Antibody side chains against a Flavobacterium lumazine-binding protein

The antibody Fv covered a patch of the lumazine-binding protein from Flavobacterium where strands, loops and a stretch of helix come together. This surface offered phenylalanines and leucines for nonpolar contact, glutamates for polar partners, and a strand with backbone available for hydrogen bonding.

Target sequence: MEQHEKIRNAVTEFIKAGDNSDTEKLSGILHPNFKNTQHGFFENKGVVIFDKQEYIALVAAKTFGGNPRTLEIVQLDHVGSIAMVKALLKSSKLSFTSFISLVMDENNEWTVIGNFPHITTVS

Starting antibody: VH: EVQLLESGGGLVQPGGSLRLSCAASGFTIDGLGMSWVRQAPGKGLEWVSTINGPEDTTYDAESVKGRFTISRDNSKNTLYLQMNSLRAEDTAVYYCAKVTFTSPGGKLSAYFDPWGQGTLVTVSS VL: QSALTQPRSVSGSPGQSVTISCTGTRSNLGDGKYVSWYQQHPGKAPKVIIYDNSKRPSGVPDRFSGSKSGNTASLTISGLQAEDEADYYCSALILTEFLFGGGTKVTVL

Predicted structure:
Amino acid sequence: MEQHEKIRNAVTEFIKAGDNSDTEKLSGILHPNFKNTQHGFFENKGVVIFDKQEYIALVAAKTFGGNPRTLEIVQLDHVGSIAMVKALLKSSKLSFTSFISLVMDENNEWTVIGNFPHITTVS
Amino acid sequence: EVQLLESGGGLVQPGGSLRLSCAASGFTIDGLGMSWVRQAPGKGLEWVSTINGPEDTTYDAESVKGRFTISRDNSKNTLYLQMNSLRAEDTAVYYCAKVTFTSPGGKLSAYFDPWGQGTLVTVSS
Amino acid sequence: QSALTQPRSVSGSPGQSVTISCTGTRSNLGDGKYVSWYQQHPGKAPKVIIYDNSKRPSGVPDRFSGSKSGNTASLTISGLQAEDEADYYCSALILTEFLFGGGTKVTVL
Repeated sequence: MEQHEKIRNAVTEFIKAGDNSDTEKLSGILHPNFKNTQHGFFENKGVVIFDKQEYIALVAAKTFGGNPRTLEIVQLDHVGSIAMVKALLKSSKLSFTSFISLVMDENNEWTVIGNFPHITTVS
Repeated sequence: EVQLLESGGGLVQPGGSLRLSCAASGFTIDGLGMSWVRQAPGKGLEWVSTINGPEDTTYDAESVKGRFTISRDNSKNTLYLQMNSLRAEDTAVYYCAKVTFTSPGGKLSAYFDPWGQGTLVTVSS
Repeated sequence: QSALTQPRSVSGSPGQSVTISCTGTRSNLGDGKYVSWYQQHPGKAPKVIIYDNSKRPSGVPDRFSGSKSGNTASLTISGLQAEDEADYYCSALILTEFLFGGGTKVTVL
């Protein structure tokens, strides 16, 4: 399916931009209303939400990303102009189960509008 | 009773090295945010370095990056600051502090509580 | 220059109120940013008196109050007492780095 391939490519570019600390590319992939929502950050156990600017700054600071991760897309649901992807990612230190939401913009390009990671350490 | 006790301060020449220690009692530092904050004589507070759990990720102020290294030994419940290539402007009282993170309205926030009593580092020829 | 701007000093008589400002930029103290305040007596370690703009830790008297509007946080000490004479610092976490204000000396006349 042509749209499924475009969605997979958008997710792959999102992950690679973070892994390579490529904040210019990341800014082009993220929707203006992007949110990263996670349960916990460092030792804080509460819900923490980072908007697009904050997320990009954390990638620039190497707090997020900066390490190569493997990517496996295990589920892709597409309806019209929206999509949800479940991805498994693994670096040398961290393991991620992430829900990544996408929307098609006014130029018919898929943008990442949400990232919802569950993060554990690699034993 | 929760306490932080710094040690290892002293007089050192420019270009020298010194290692500060901060012994914690009444709580376990493993997995917690811990910081060094310094204060030059007669001046204000300046953040130096932080180590955050659980992966022991570290962040340094630009003024000390590449020269200072924060670390901890969880078996001794002790925080360290290795200071290399010391300069006169590094002269200060160095405080150890525990970072407490909060997330009001989903936004990350933090404050320092408790603080140690500080240890003086003097860098002079 | 400190990234957060505080007045050098403020003074008041016993029983009066004083307010200390802490002004930053939109990016470090604007909407969605939170401030903490520290009291430091001469020769002593700092002690947190306000966190998350307006919350008091246990044991801090309710005459200490905090607020934030726009890019400016404020600490108000009402019912000023001699023991409130100290230096006061604002601080904020900007993602992974901490900022401090330059400090304000409170004098009780």

Antibody residues carry the prefix H: for the heavy chain or L: for the light chain, and unprefixed residues belong to the target. Numbering runs sequentially along each chain and follows no antibody scheme. Each design made one swap in the baseline, the best antibody up to that point. Computation, rather than measurement, supplied the structures and decided whether a swap strengthened, weakened or maintained binding.

The first design changed H:leucine 108 to proline in CDR-H3, the third binding loop of the heavy chain, where the leucine lay against Phe41. It ranked far worse and was dropped. No reliable pose emerged, so its contacts were unknown. Proline restricts the backbone and lacks an amide hydrogen, and it may have distorted the loop.

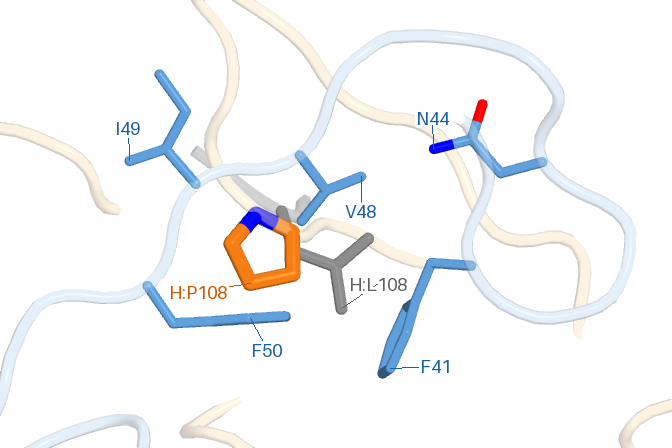
The swap of H:leucine 108 (gray) to proline (orange) is shown with target residues in blue, including Phe41, Val48 and Phe50. Dashes in these pictures mark polar contacts in a single prediction; the text goes by what most predictions agree on, which may be fewer bonds.

In the same loop, H:phenylalanine 101 to tyrosine altered a ring that rested on Phe42. Predicted affinity was higher, and this design became the baseline. The tyrosine kept Phe42 and also reached Glu43. A ring tipped with a hydroxyl probably suited this boundary between aromatic and charged surface.

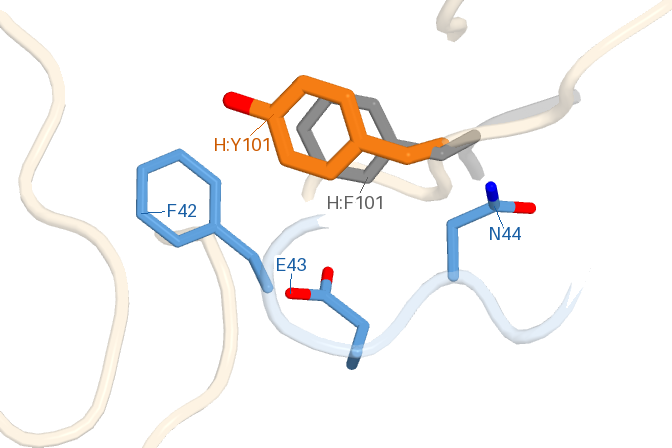
H:phenylalanine 101 to tyrosine is shown beside Phe42, Glu43 and Asn44.

Next came H:leucine 108 to valine, at a position that now touched both Phe41 and Phe50. The design underperformed in silico, so leucine stayed. Valine met both rings and Val48, while H:Thr102 gained a backbone hydrogen bond to Asn44. Despite these additions, the shorter side chain, branched close to the backbone, may have fitted less well.

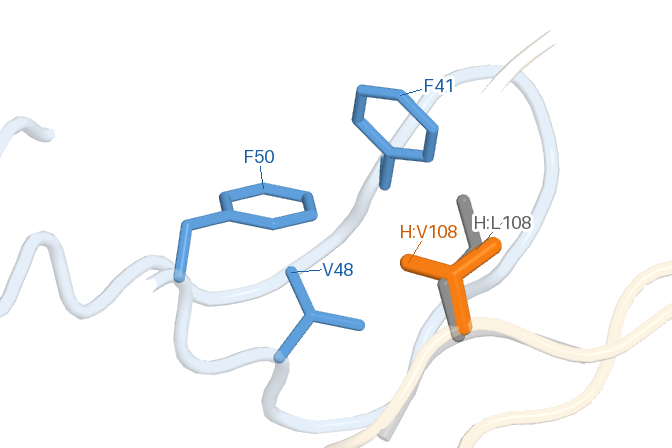
H:leucine 108 to valine is shown among Phe41, Val48 and Phe50.

In CDR-H1, H:leucine 32 to asparagine replaced a side chain that leaned on Glu43. Predicted binding was essentially unchanged, and the baseline stood. Asparagine only grazed Glu43. Elsewhere, H:Lys107 gained a hydrogen bond to the Ile49 backbone and H:Tyr59 lost its packing against Thr63, so gains and losses may have cancelled.

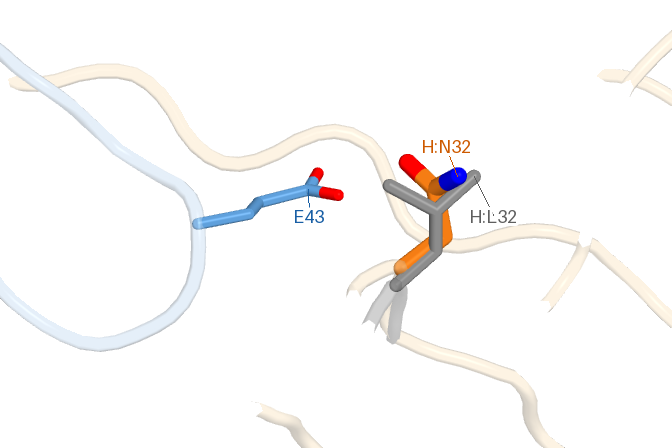
H:leucine 32 to asparagine is shown near Glu43, with the old antibody overlaid on the new pose.

Back in CDR-H3, H:serine 103 to tyrosine enlarged a residue that sat against Gly46. This design was expected to be a weaker binder and was set aside. The tyrosine hydrogen-bonded to the Phe41 backbone and touched Phe41, Lys45, Gly46, Val47 and Val48. These contacts did not explain the loss, though accommodating the ring may have strained the loop.

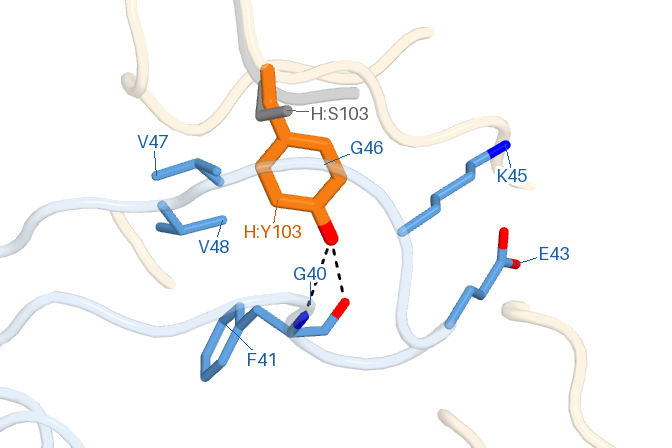
H:serine 103 to tyrosine is shown with nearby residues including Phe41, Lys45, Gly46, Val47 and Val48.

The swap of L:leucine 93 to tyrosine involved a CDR-L3 residue with no consistent target contact. It outperformed the baseline in silico and was carried forward. Tyrosine made no lasting contact either, but L:Thr96 now met Ala61. The benefit was probably indirect, perhaps through the way the ring supported its loop.

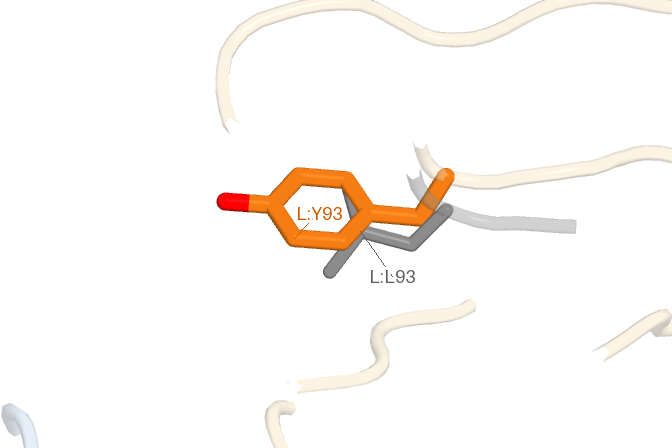
L:leucine 93 to tyrosine is shown with no target residue near enough to draw.

In CDR-H2, H:glycine 53 to tyrosine added a ring where glycine had only brushed Phe42. Predicted binding was reduced, and glycine was retained. The tyrosine made just glancing contact with Phe42 and Thr121, so the loop may have given up glycine's backbone freedom for little return.

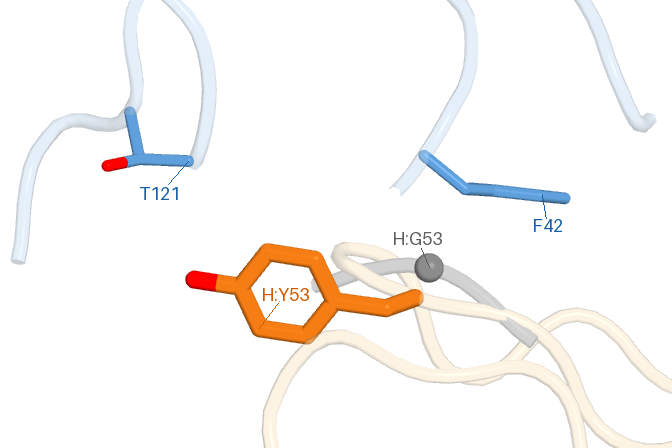
H:glycine 53 to tyrosine is shown near Phe42 and Thr121.

Next door, H:asparagine 52 to arginine replaced a compact residue lying against Phe42. Predicted affinity was far lower, and the swap was discarded. Arginine reached both Phe41 and Phe42, while H:Tyr101 traded a contact with Phe41 for one with Glu43. The salt bridge from H:Lys98 to Glu43 disappeared, as did a backbone hydrogen bond from H:Pro54 to Lys93. The long, charged side chain seemed to have unsettled its neighbours.

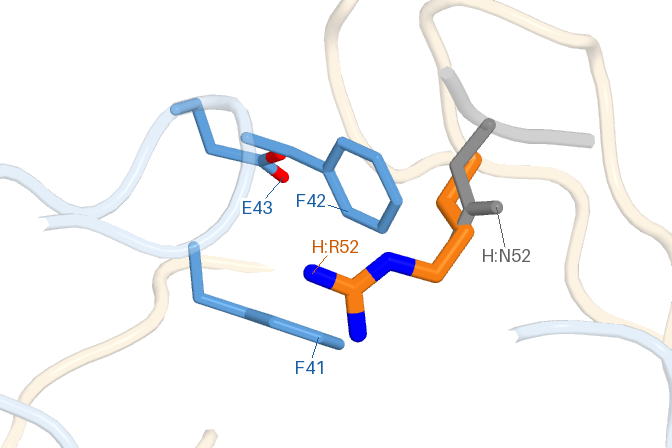
H:asparagine 52 to arginine is shown beside Phe41, Phe42 and Glu43.

In CDR-L3, L:leucine 95 to isoleucine reshaped a side chain that rested on Glu54 and Leu58 of the target helix. The design ranked worse and was not kept. Isoleucine held both contacts and added Phe50, and L:Lys33 gained a salt bridge to Glu54. Nothing in those contacts accounted for the decline, although branching nearer the backbone may have suited the loop poorly.

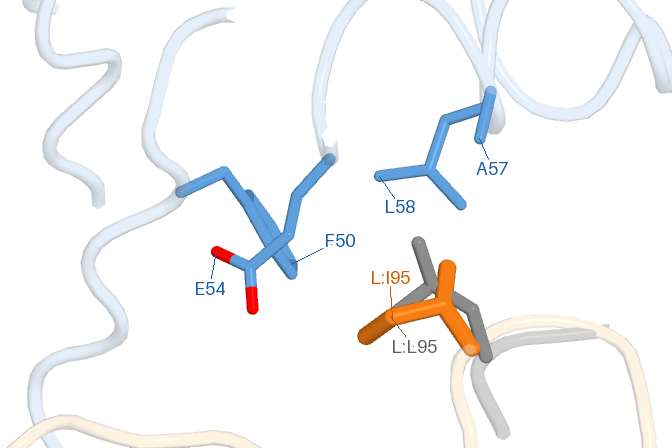
L:leucine 95 to isoleucine is shown with Phe50, Glu54, Ala57 and Leu58.

Another design changed H:leucine 108 to isoleucine, where the baseline leucine touched Phe41, Val48 and Phe50. Predicted affinity was lower, so leucine remained. Isoleucine touched the same residues, H:Tyr101 picked up Glu43, and L:Lys33 paired with Glu54. Together with the valine result, this suggested that leucine's shape mattered beyond its hydrophobicity, since both substitutes branch at the first side-chain carbon.

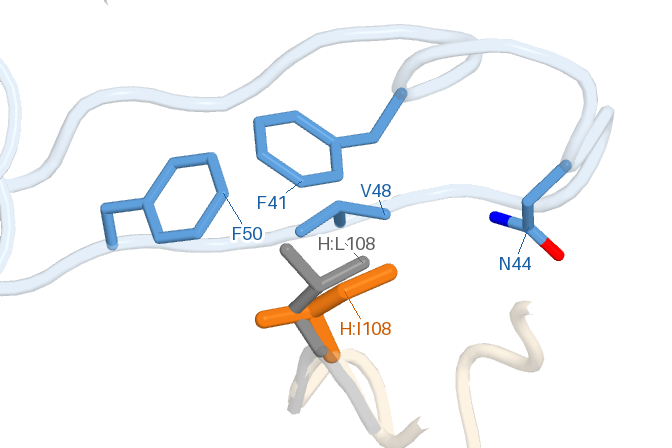
H:leucine 108 to isoleucine is shown among Phe41, Asn44, Val48 and Phe50.

At the base of CDR-H3, H:lysine 98 to histidine replaced the salt-bridge partner of Glu43. The design ranked about level with the baseline, which was retained. Histidine formed a hydrogen bond to the same glutamate, suggesting that a polar partner could serve here without a full positive charge.

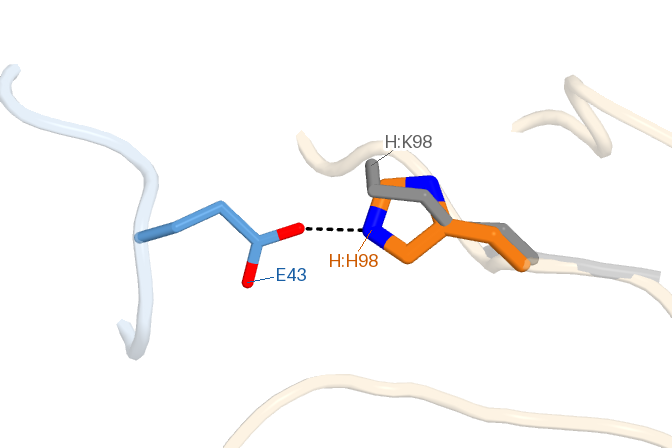
H:lysine 98 to histidine is shown next to Glu43.

In CDR-H2, H:tyrosine 59 to methionine removed a ring that touched Ala61 and hydrogen-bonded to Thr63. Predicted binding was improved, making this the new baseline. Methionine kept Ala61 but gave up the hydrogen bond. Contacts appeared between H:Pro54 and Leu94, H:Glu55 and Asn67, and H:Ser103 and Gly46, while H:Leu108 lost Val48 and L:Thr96 lost Ala61. The flexible side chain may have let CDR-H2 settle more closely onto the target.

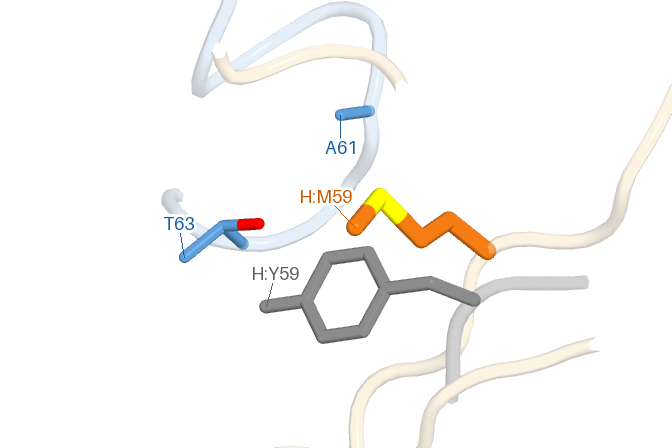
H:tyrosine 59 to methionine is shown beside Ala61 and Thr63.

The swap of H:asparagine 52 to glycine then removed a side chain that lay on Phe42. Predicted affinity was about the same, and asparagine stayed. Glycine scarcely reached Phe42, and H:Thr57 lost its hydrogen bond to the Lys62 backbone. Meanwhile H:Pro54 met Thr121, H:Leu108 regained Val48, and L:Lys33 formed a salt bridge with Glu54. The position apparently tolerated lost bulk much better than arginine's length and charge.

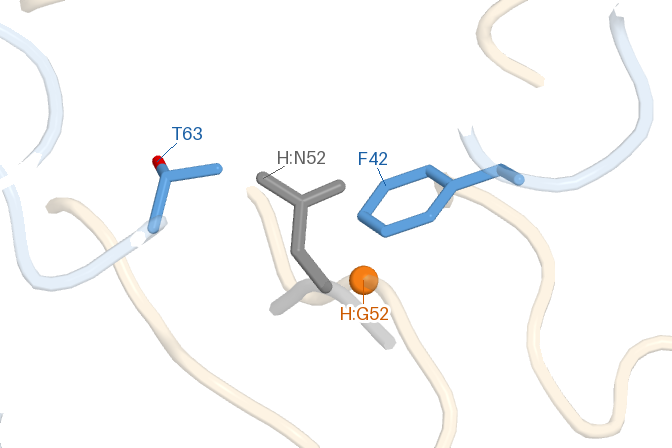
H:asparagine 52 to glycine is shown near Phe42 and Thr63.

In CDR-L3, L:isoleucine 94 to threonine altered a residue with no persistent target contact. The design performed comparably in silico and was not adopted. Threonine also stayed clear of the target, although L:Thr96 recovered Ala61. This side chain probably contributed little to the interface.

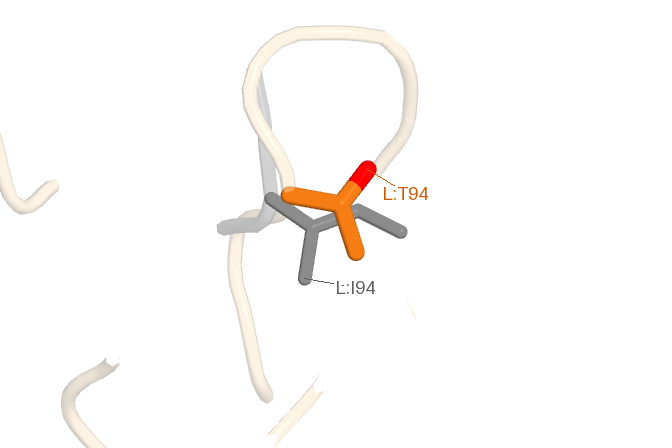
L:isoleucine 94 to threonine is shown without target residues, none being close enough to draw.

In CDR-H3, H:glycine 106 to tyrosine changed a residue whose backbone hydrogen-bonded to the backbone of Ile49. Predicted binding held roughly steady, leaving the baseline in place. Tyrosine preserved that bond and laid its ring against Val47 and Ile49. The backbone pairing, which either residue could supply, likely mattered more than the added surface.

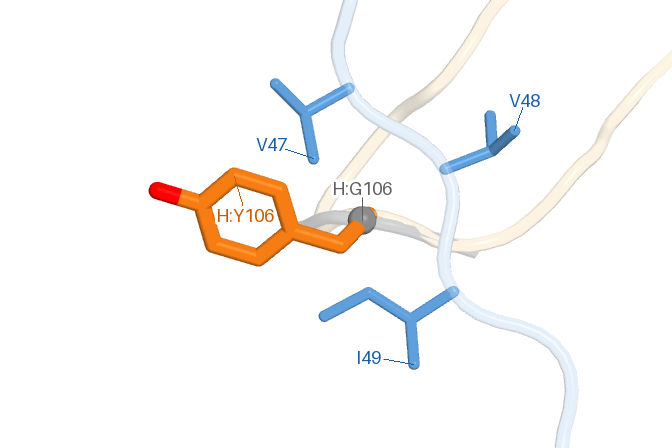
H:glycine 106 to tyrosine is shown alongside Val47, Val48 and Ile49.

The swap of L:tyrosine 93 to tryptophan enlarged a ring that by now just skimmed Leu58. This design was expected to be a far weaker binder and was rejected. Tryptophan had no stable target contact, H:Leu108 regained Val48, and H:Ser103 lost Gly46. Those small shifts did not explain so large a drop. Since tyrosine outranked both leucine and tryptophan, it may have best fitted a space within the antibody.

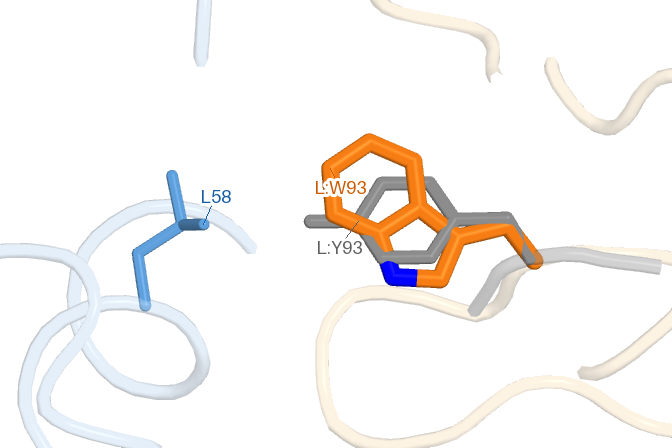
L:tyrosine 93 to tryptophan is shown near Leu58.

The best design overall combined H:phenylalanine 101 to tyrosine, L:leucine 93 to tyrosine and H:tyrosine 59 to methionine. It ranked far better than the starting antibody, and its interface was predicted with confidence.

Final antibody: VH: EVQLLESGGGLVQPGGSLRLSCAASGFTIDGLGMSWVRQAPGKGLEWVSTINGPEDTTMDAESVKGRFTISRDNSKNTLYLQMNSLRAEDTAVYYCAKVTYTSPGGKLSAYFDPWGQGTLVTVSS VL: QSALTQPRSVSGSPGQSVTISCTGTRSNLGDGKYVSWYQQHPGKAPKVIIYDNSKRPSGVPDRFSGSKSGNTASLTISGLQAEDEADYYCSAYILTEFLFGGGTKVTVL

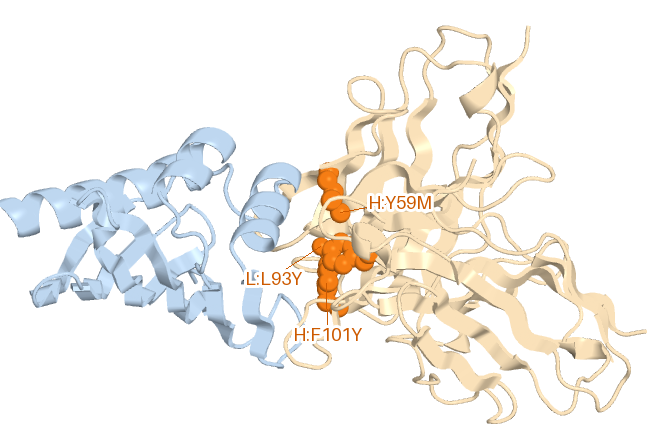
The whole final complex is shown with the target in pale blue, the antibody in pale orange and the side chains that differ from the start as orange spheres.

The predictions favored a binder that covered the target's phenylalanines with well-fitted side chains: H:Tyr101 on Phe41 and Phe42, and H:Leu108 on Phe41 and Phe50. On the helix they favored L:Leu95 against Glu54, Ala57 and Leu58, and the flexible H:Met59 against Ala61. Tyrosine was preferred at L:93 despite scarcely meeting the target.

Polar contacts surrounded this core. H:Lys107 paired with Glu54, H:Glu55 hydrogen-bonded to Asn67 and Ser91, and H:Thr57 bonded to the Lys62 backbone, though none of these antibody residues was varied. Glu43 accepted lysine or histidine at H:98, and the Ile49 backbone paired with glycine or tyrosine at H:106.

The predictions disfavored valine, isoleucine and especially proline at H:108, isoleucine at L:95, tryptophan at L:93, arginine at H:52, and tyrosine in place of the small residues at H:53 and H:103. Added contacts alone were a poor guide to predicted affinity, which seemed to depend more on side chains whose size and shape suited their loops.